# Mutating an antibody Fv against cold shock-like protein 7.0

The target was cold shock-like protein 7.0 from Actinomycetes: MTSDPNAIASAKQRHGHVEWFNQASGFGFIAPDGDGPSVFVHHSEIAGSGFRTLDDGELVTYDLDLTTHPPQARNVHKNTRTRRTRAEIT

The starting Fv, numbered sequentially along each chain: VH: QVQLVQSGAEVKKPGSSVKVSCKASGGTFSDAMISWVRQAPGQGLEYLGWIRVKSGNTKYNEKFKGRVTITADKSTSTAYMELSSLRSEDTAVYYCARGIALGDDDDDKDYWGQGTMVTVSS VL: DVVMTQSPLSLPVTLGQPASISCRSSQSLLLAPDITSLYWFQQRPGQSPRRLIYKVSNRSSGVPDRFSGSGSGTDFTLKISRVEAEDVGVYYCMQFLYGTATFGQGTKLEIK

Computed backbone of the complex, before any changes:
């Protein structure tokens, strides 16, 4: 698959949580905040040093690549800080 | 080694609800993705949704949005599927299954319950 | 939604002869270079379904080597090299692309 210049037409810094991640196979899906289909995540897109894995339910940020089907997550960052409660987000 | 045993057959009236249980033994239930699949008499397989037991995360086939609820109880190693607002076209055998897609730890083997016949009639 | 289309829907086969079942998806099932989310299931009469093949061509544990899967992108095939009496049943392809699944209509294999 060659890079498509339109592939960078992604939405920056989306938020979601890990639906599941198969640590042996190195892939899984993210449930985006709000509406939308599940977003595929490959271990090569997980940022950071050390093991490139995710855990079920983990909060993440990512860039959404809309040029693929299903949509794919790029530059996935684990959100180790607790998200603000829903009452504080208004 | 994993065994899935489902609750017995149900006869229901239109407009009511049914809750089918799926008790797991063997393997590690907390790591499972439990899927629910149904089959109307003489028809093909239809996917309803799944639950990741560890997190409680669920995903449902949009056809059943608002009518299906999938849950799990780790303490009893039991998953449940509840279908509400029943119609005659919901008459089917309902299966629970594990390992049918890549959401589980073990890609080599799938496990299915024996099926639960749900009949919806006046 | 991803539509899975099987052909034929009915497949009478002479015992000992090969059988071939086609499955087409409405879009590519490629998730990663080495991951295509295409599966095959068998349902014998009166039984629960059983997965035969995962990721296009990998046989599940306990599946005889007379079953093989192939294909890529949107076009896939399940083959049985020599049909045996126990192979009677309905065969389904399935995709799991968007975190949920859809099945094909099924192919009923019968001994003629």
């Amino acid at each position: 698959m060659t890079s498509d210049p339109n592939a960078i037409a992604s939405a920056k810094q989306r938020h979601g949580h890990v639906e599941w991640f198969n640590q042996a196979s190195g892939f899984g899906f993210i449930a985006p905040d709000g509406d939308g289909p599940s977003v595929f995540v490959h271990h090569s897109e997980i940022a950071g040093s050390g093991f490139r894995t995710l855990d079920d339910g983990e909060l993440v940020t990512y860039d959404l690549d809309l040029t693929t089907h299903p949509p794919q997550a790029r530059n996935v960052h684990k959100n180790t800080r607790t998200r603000r409660t829903r009452a504080e987000i208004t | 080694q994993v065994q899935l045993v489902q609750s017995g057959a149900e006869v229901k009236k239109p407009g009511s609800s049914v809750k089918v249980s799926c008790k797991a033994s063997g393997g590690t239930f907390s790591d499972a993705m439990i899927s629910w699949v149904r089959q109307a008499p003489g028809q093909g397989l239809e996917y309803l949704g799944w639950i990741r037991v560890k997190s409680g995360n669920t995903k449902y086939n949009e056809k059943f949005k608002g009518r299906v609820t999938i849950t799990a109880d780790k303490s009893t190693s039991t998953a449940y599927m509840e279908l509400s607002s029943l119609r005659s076209e919901d008459t089917a055998v309902y299966y629970c299954a594990r390992g049918i897609a890549l959401g589980d730890d073990d890609d080599d083997k799938d496990y299915w319950g024996q099926g639960t016949m749900v009949t919806v009639s006046s | 939604d991803v539509v899975m289309t099987q052909s034929p829907l009915s497949l009478p086969v002479t015992l000992g002869q090969p059988a071939s079942i086609s499955c087409r998806s409405s879009q590519s099932l490629l998730l990663a270079p080495d991951i295509t989310s295409l599966y095959w299931f068998q349902q014998r009469p009166g039984q629960s379904p059983r997965r035969l093949i995962y990721k296009v061509s990998n046989r599940s544990s306990g599946v005889p080597d007379r079953f093989s899967g192939s294909g890529s992108g949107t076009d896939f095939t399940l083959k049985i090299s020599r049909v045996e009496a126990e192979d009677v049943g309905v065969y389904y392809c399935m995709q799991f692309l968007y975190g949920t699944a859809t099945f094909g209509q099924g192919t009923k294999l019968e001994i003629k």

All structures and outcomes here were predicted by computer, and none was tested experimentally.

## Trial 1: heavy A101T and D105R

Heavy A101T and D105R replaced two CDR-H3 residues that had no steady contact with the target. The result was a predicted gain in affinity, and both mutations were kept. Heavy T101 made no lasting contact, heavy R105 grazed target N22, Q23 and A24, and light F96 now lay against target F29. Any benefit may have been indirect.

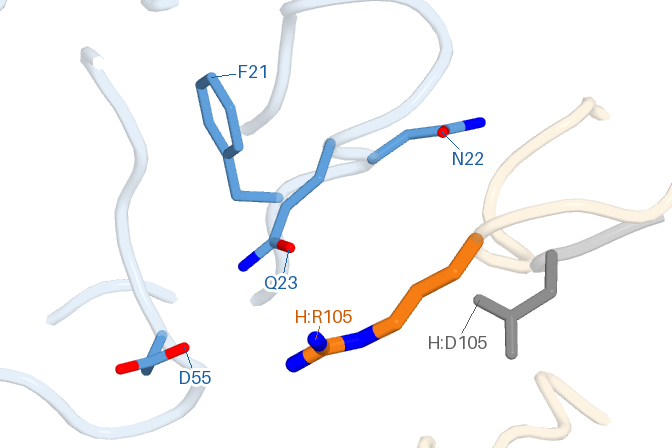
Heavy D105R near target F21, N22, Q23 and D55, with the old side chain gray, the new one orange and target residues blue. Throughout, dashed lines are the polar contacts of just the one model drawn; the text follows the consensus of the predictions, so the two can differ.

## Trial 2: heavy R52D and G103T

Heavy R52D reversed the charge of a residue that rested on target W20 and formed a salt bridge with target D56, while heavy G103T replaced a glycine brushing that tryptophan. The pair was expected to reduce affinity and was dropped. In an altered pose, heavy D52 met target W20 and N22, and heavy T103 skimmed target S25. Losing the salt bridge probably contributed.

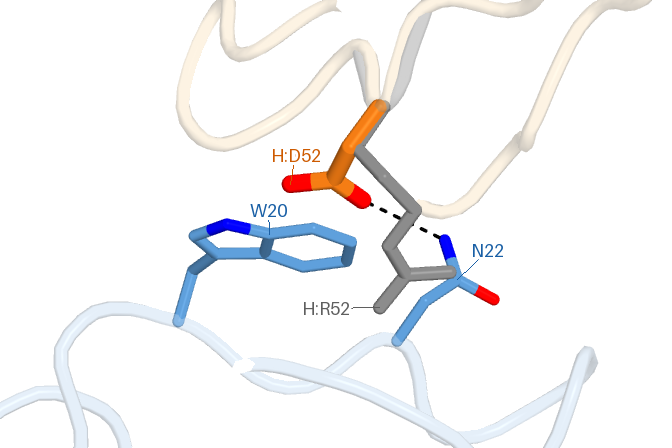
Heavy R52D with target W20 and N22, the old binder overlaid on the new pose.

## Trial 3: heavy S55D and light G99L

Heavy S55D changed a serine hydrogen-bonded to target D56, and light G99L enlarged a glycine just reaching target F29 and S38. A large predicted loss ruled them out. No reliable pose emerged, though repulsion between the two aspartates was a plausible cause.

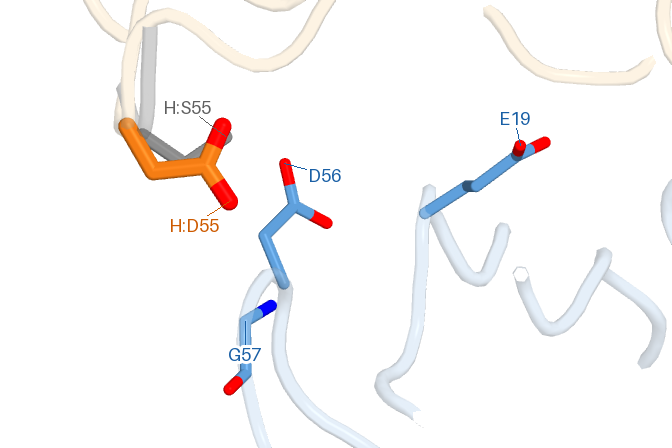
Heavy S55D, overlaid on the earlier pose, with target E19, D56 and G57.

## Trial 4: heavy K59Y and L102N

Heavy K59Y removed a lysine that paired with target E19 and hydrogen-bonded to target S38. Heavy L102N altered a residue whose backbone bonded to target N22. Predicted affinity fell sharply, and neither was kept. The complex could not be modelled confidently, but tyrosine lacks the charge needed for the salt bridge.

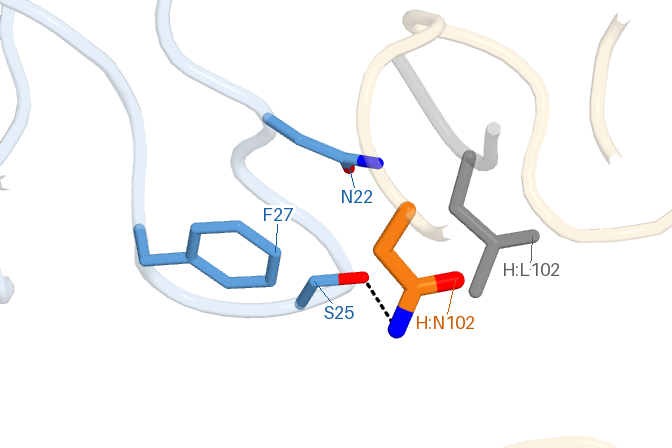
Heavy L102N with target N22, S25 and F27.

## Trial 5: heavy G103L and light F96L

Heavy G103L replaced the glycine brushing target W20, and light F96L removed a ring lying against target W20 and F29. They brought a predicted loss and were discarded. Heavy L103 grazed target N22, light L96 kept only target W20, and heavy S55 lost its hydrogen bond. Contacts seemed to have been surrendered with little in return.

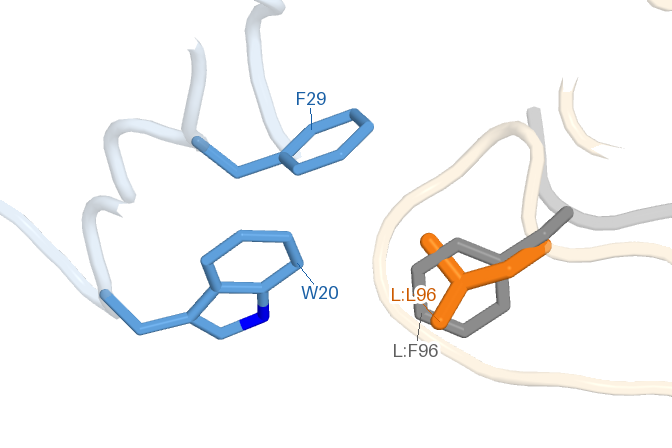
Light F96L with target W20 and F29.

## Trial 6: light F96E and G99N

Light F96E removed the same ring from target W20 and F29, while light G99N replaced the glycine near target F29 and S38. This variant was expected to enhance affinity and became the best design so far.

Light N99 hydrogen-bonded to target E19, W20 and S38 and pressed against target F29, whereas light E96 scarcely reached target W20. Light K55 and Y98 gained contacts as heavy M33 and S55 lost theirs. The asparagine amide, which both donates and accepts hydrogen bonds, likely suited this partly polar site, although neither mutation was tested alone.

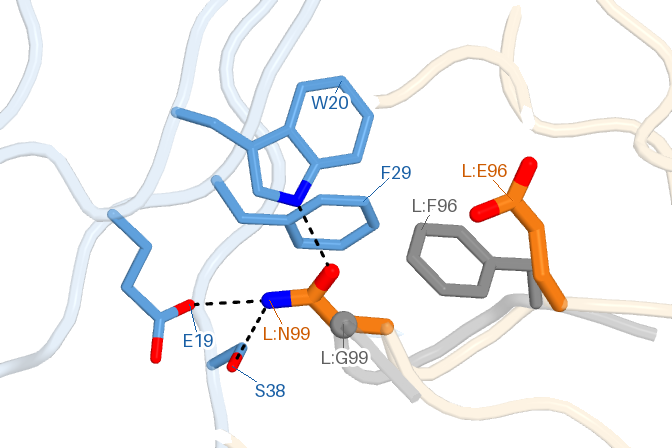
Light G99N and F96E with target E19, W20, F29 and S38.

## Trial 7: light D34S and Y98I

Light D34S changed a residue skimming target S25 and H42, and light Y98I replaced a ring resting on target H69 and P70. The pair was rejected after a predicted loss. Light S34 had no steady partner, and light I98 only brushed the tyrosine's former partners, suggesting that a broad ring covered this loop better.

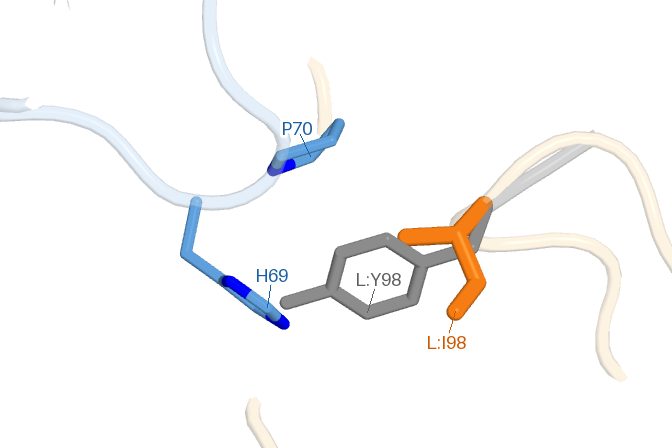
Light Y98I with target H69 and P70.

## Trial 8: heavy R52S and G56A

Heavy R52S shortened the arginine spanning target W20 and D56, and heavy G56A changed a residue without steady contacts. These mutations were expected to reduce affinity and were set aside. Heavy S52 hydrogen-bonded to target D56, probably a poor substitute for the salt bridge, and light-chain bonds to target S25 and S38 disappeared.

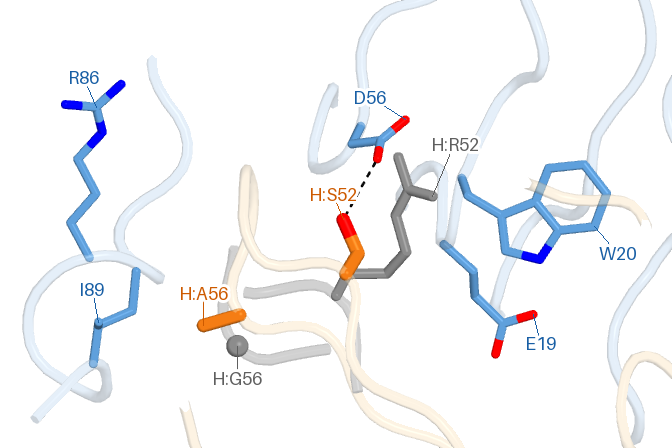
Heavy R52S and G56A with target E19, W20, D56, R86 and I89.

## Trial 9: heavy N57L and R105Q

Heavy N57L removed hydrogen bonds to the backbone of target V18 and E19. Heavy R105Q replaced an arginine that by then bonded to the target F21 backbone and paired with target D56. Predicted affinity hardly moved, so the best design so far stood. Heavy L57 leaned on target H17, and heavy Q105 bonded to the backbone of target F21 and Q23, perhaps offsetting the losses.

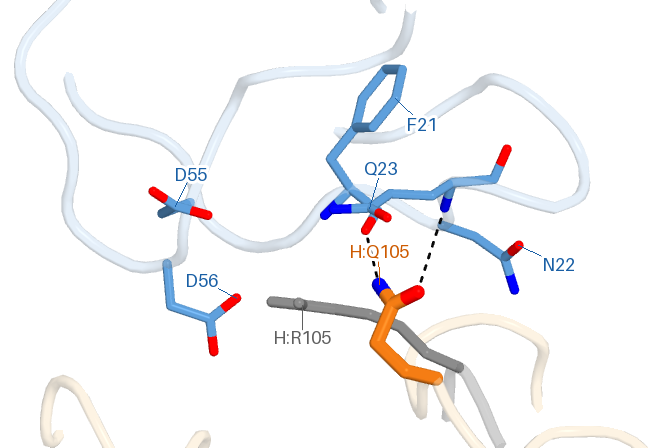
Heavy R105Q with target F21, N22, Q23, D55 and D56.

## Trial 10: heavy L102A and light A32N

Heavy L102A trimmed a leucine lying on target F27, and light A32N enlarged a residue touching target F40 and H42. Affinity was expected to stay about level, and neither was adopted. Heavy A102 touched target W20 and F27 and kept its backbone bond to target N22, so the long side chain seemed dispensable. Light N32 retained only target H42.

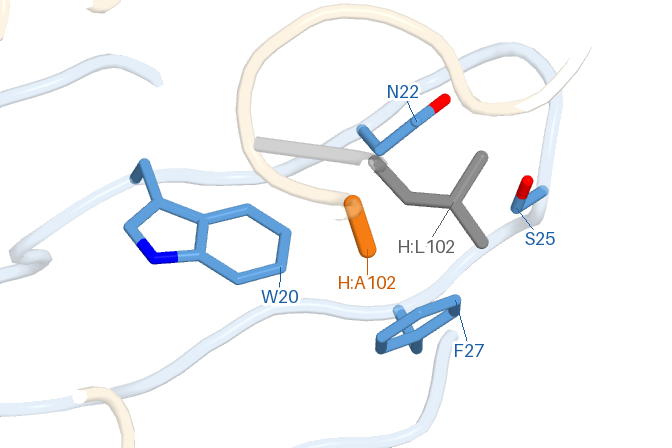
Heavy L102A with target W20, N22, S25 and F27.

## Trial 11: heavy R105D and light E96D

Heavy R105D restored the original aspartate where arginine had engaged target F21 and D56, and light E96D shortened a residue grazing target W20. The prediction was essentially unchanged, as was the best design so far. Heavy D105 merely brushed target N22, and light D96 had no steady contact. The arginine's bonds apparently added little here.

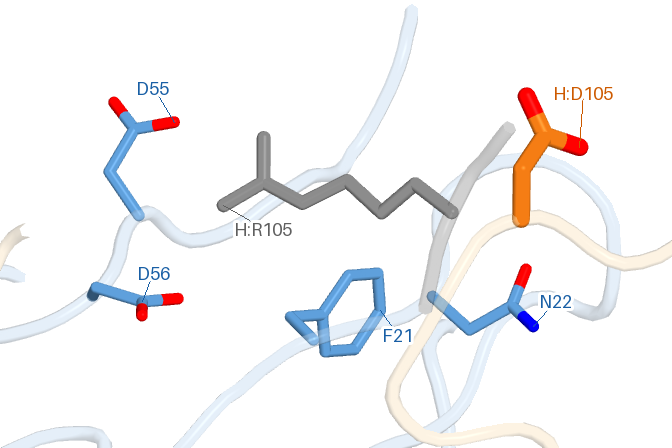
Heavy R105D with target F21, N22, D55 and D56.

## Trial 12: heavy S55Y and light Y98I

Heavy S55Y enlarged a serine now only grazing target D56, while light Y98I took the ring off target H69 and P70. A predicted loss followed, and both were dropped. Heavy Y55 lay against target D56 and G57 and bonded to the former's backbone, but light I98 held only target H69. As in trial 7, the missing light-chain ring was a likely, though unproven, cause.

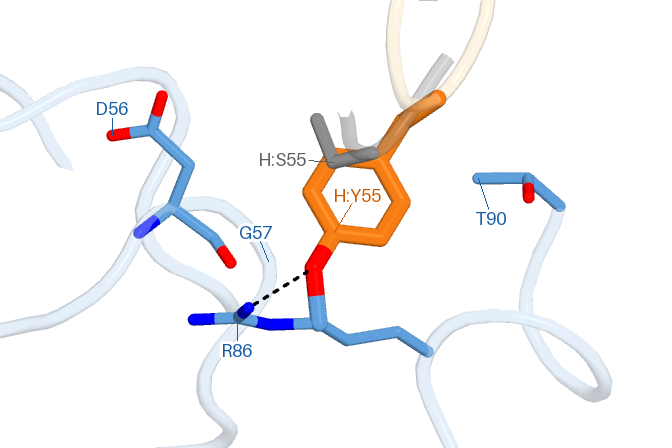
Heavy S55Y with target D56, G57, R86 and T90.

## Trial 13: heavy S55D and light I35P

Heavy S55D changed the serine beside target D56, and light I35P replaced an isoleucine resting on target F27. Expected to reduce affinity greatly, the pair went no further. The pose was too uncertain to interpret, but charge repulsion or a proline-distorted CDR-L1 could have been responsible.

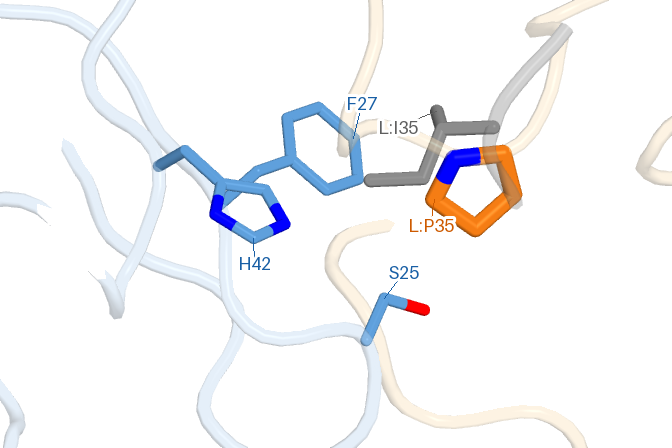
Light I35P, overlaid on the earlier pose, with target S25, F27 and H42.

## Trial 14: heavy R52L and light L31R

Heavy R52L replaced the arginine on target W20 and D56, and light L31R put a charge where leucine had met target F40 and P70. The predicted loss was large, and neither was retained. Heavy L52 touched both old partners without a salt bridge, while light R31 lay on target F29 instead. Each site had probably lost the chemistry that suited it.

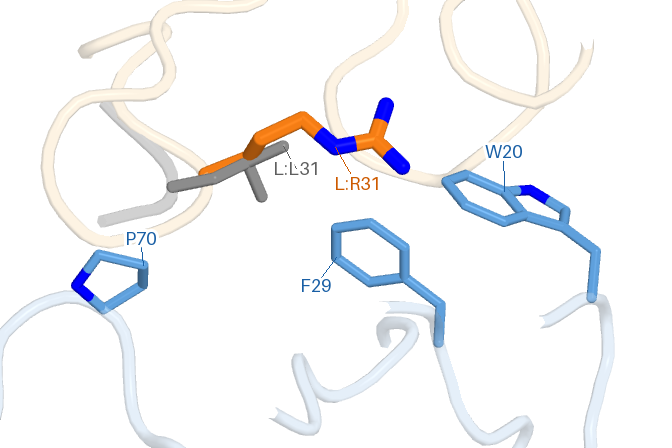
Light L31R with target W20, F29 and P70, the old binder overlaid on the new pose.

## Trial 15: heavy M33Y and light N99I

Heavy M33Y enlarged a residue skimming target W20, and light N99I removed the amide bonded to target E19, W20 and S38. This variant was discarded with a steep predicted loss. It gave no dependable pose, but isoleucine's side chain cannot form those bonds, and the tyrosine may have crowded the tryptophan.

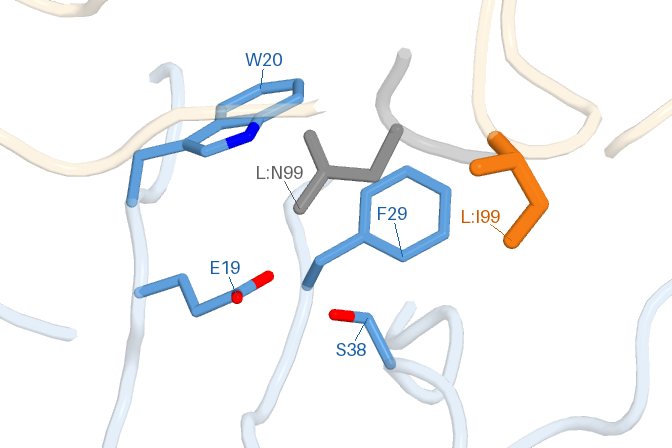
Light N99I with target E19, W20, F29 and S38.

## Trial 16: heavy W50Y and L102G

Heavy W50Y shrank a ring lying against target W20, and heavy L102G removed the side chain on target F27. Together they were expected to enhance affinity, and both were kept. Heavy Y50 still met target W20, and heavy G102 kept its backbone bond to target N22, now joined by heavy D104. Heavy S55 regained its bond to target D56, though light N99 lost target S38. The smaller residues may have let the heavy loops settle more favorably.

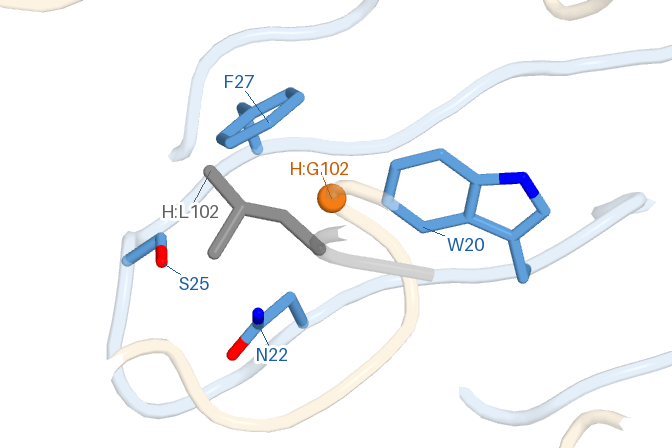
Heavy L102G with target W20, N22, S25 and F27.

## The resulting design

The best design overall carried heavy W50Y, A101T, L102G and D105R with light F96E and G99N, for a large predicted gain over the start.

Its sequence was: VH: QVQLVQSGAEVKKPGSSVKVSCKASGGTFSDAMISWVRQAPGQGLEYLGYIRVKSGNTKYNEKFKGRVTITADKSTSTAYMELSSLRSEDTAVYYCARGITGGDRDDDKDYWGQGTMVTVSS VL: DVVMTQSPLSLPVTLGQPASISCRSSQSLLLAPDITSLYWFQQRPGQSPRRLIYKVSNRSSGVPDRFSGSGSGTDFTLKISRVEAEDVGVYYCMQELYNTATFGQGTKLEIK

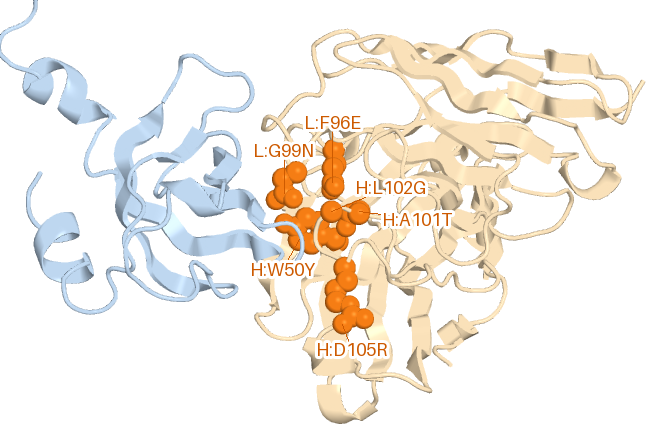
The final complex, with the target pale blue, the binder pale orange and side chains that differ from the start as orange spheres.

## What this target wants from a binder

Because mutations came in pairs, preferences at single positions remained inferences. The predictions favored an aromatic ring at heavy 50 against target W20, arginine at heavy 52 for target D56, lysine at heavy 59 for target E19, and asparagine at light 99 bonding to target E19 and W20. They also favored nonpolar side chains at light 31 and 35, over target F40, P70 and F27, and tyrosine at light 98 against target H69 and P70. Heavy 102 reached target N22 through its backbone and could be small, while heavy 57 and 105 tolerated change.

The predictions argued against removing the positive charges at heavy 52 and 59, placing aspartate at heavy 55 beside target D56, putting arginine at light 31 or proline at light 35, and using branched hydrophobic side chains at light 98 or 99.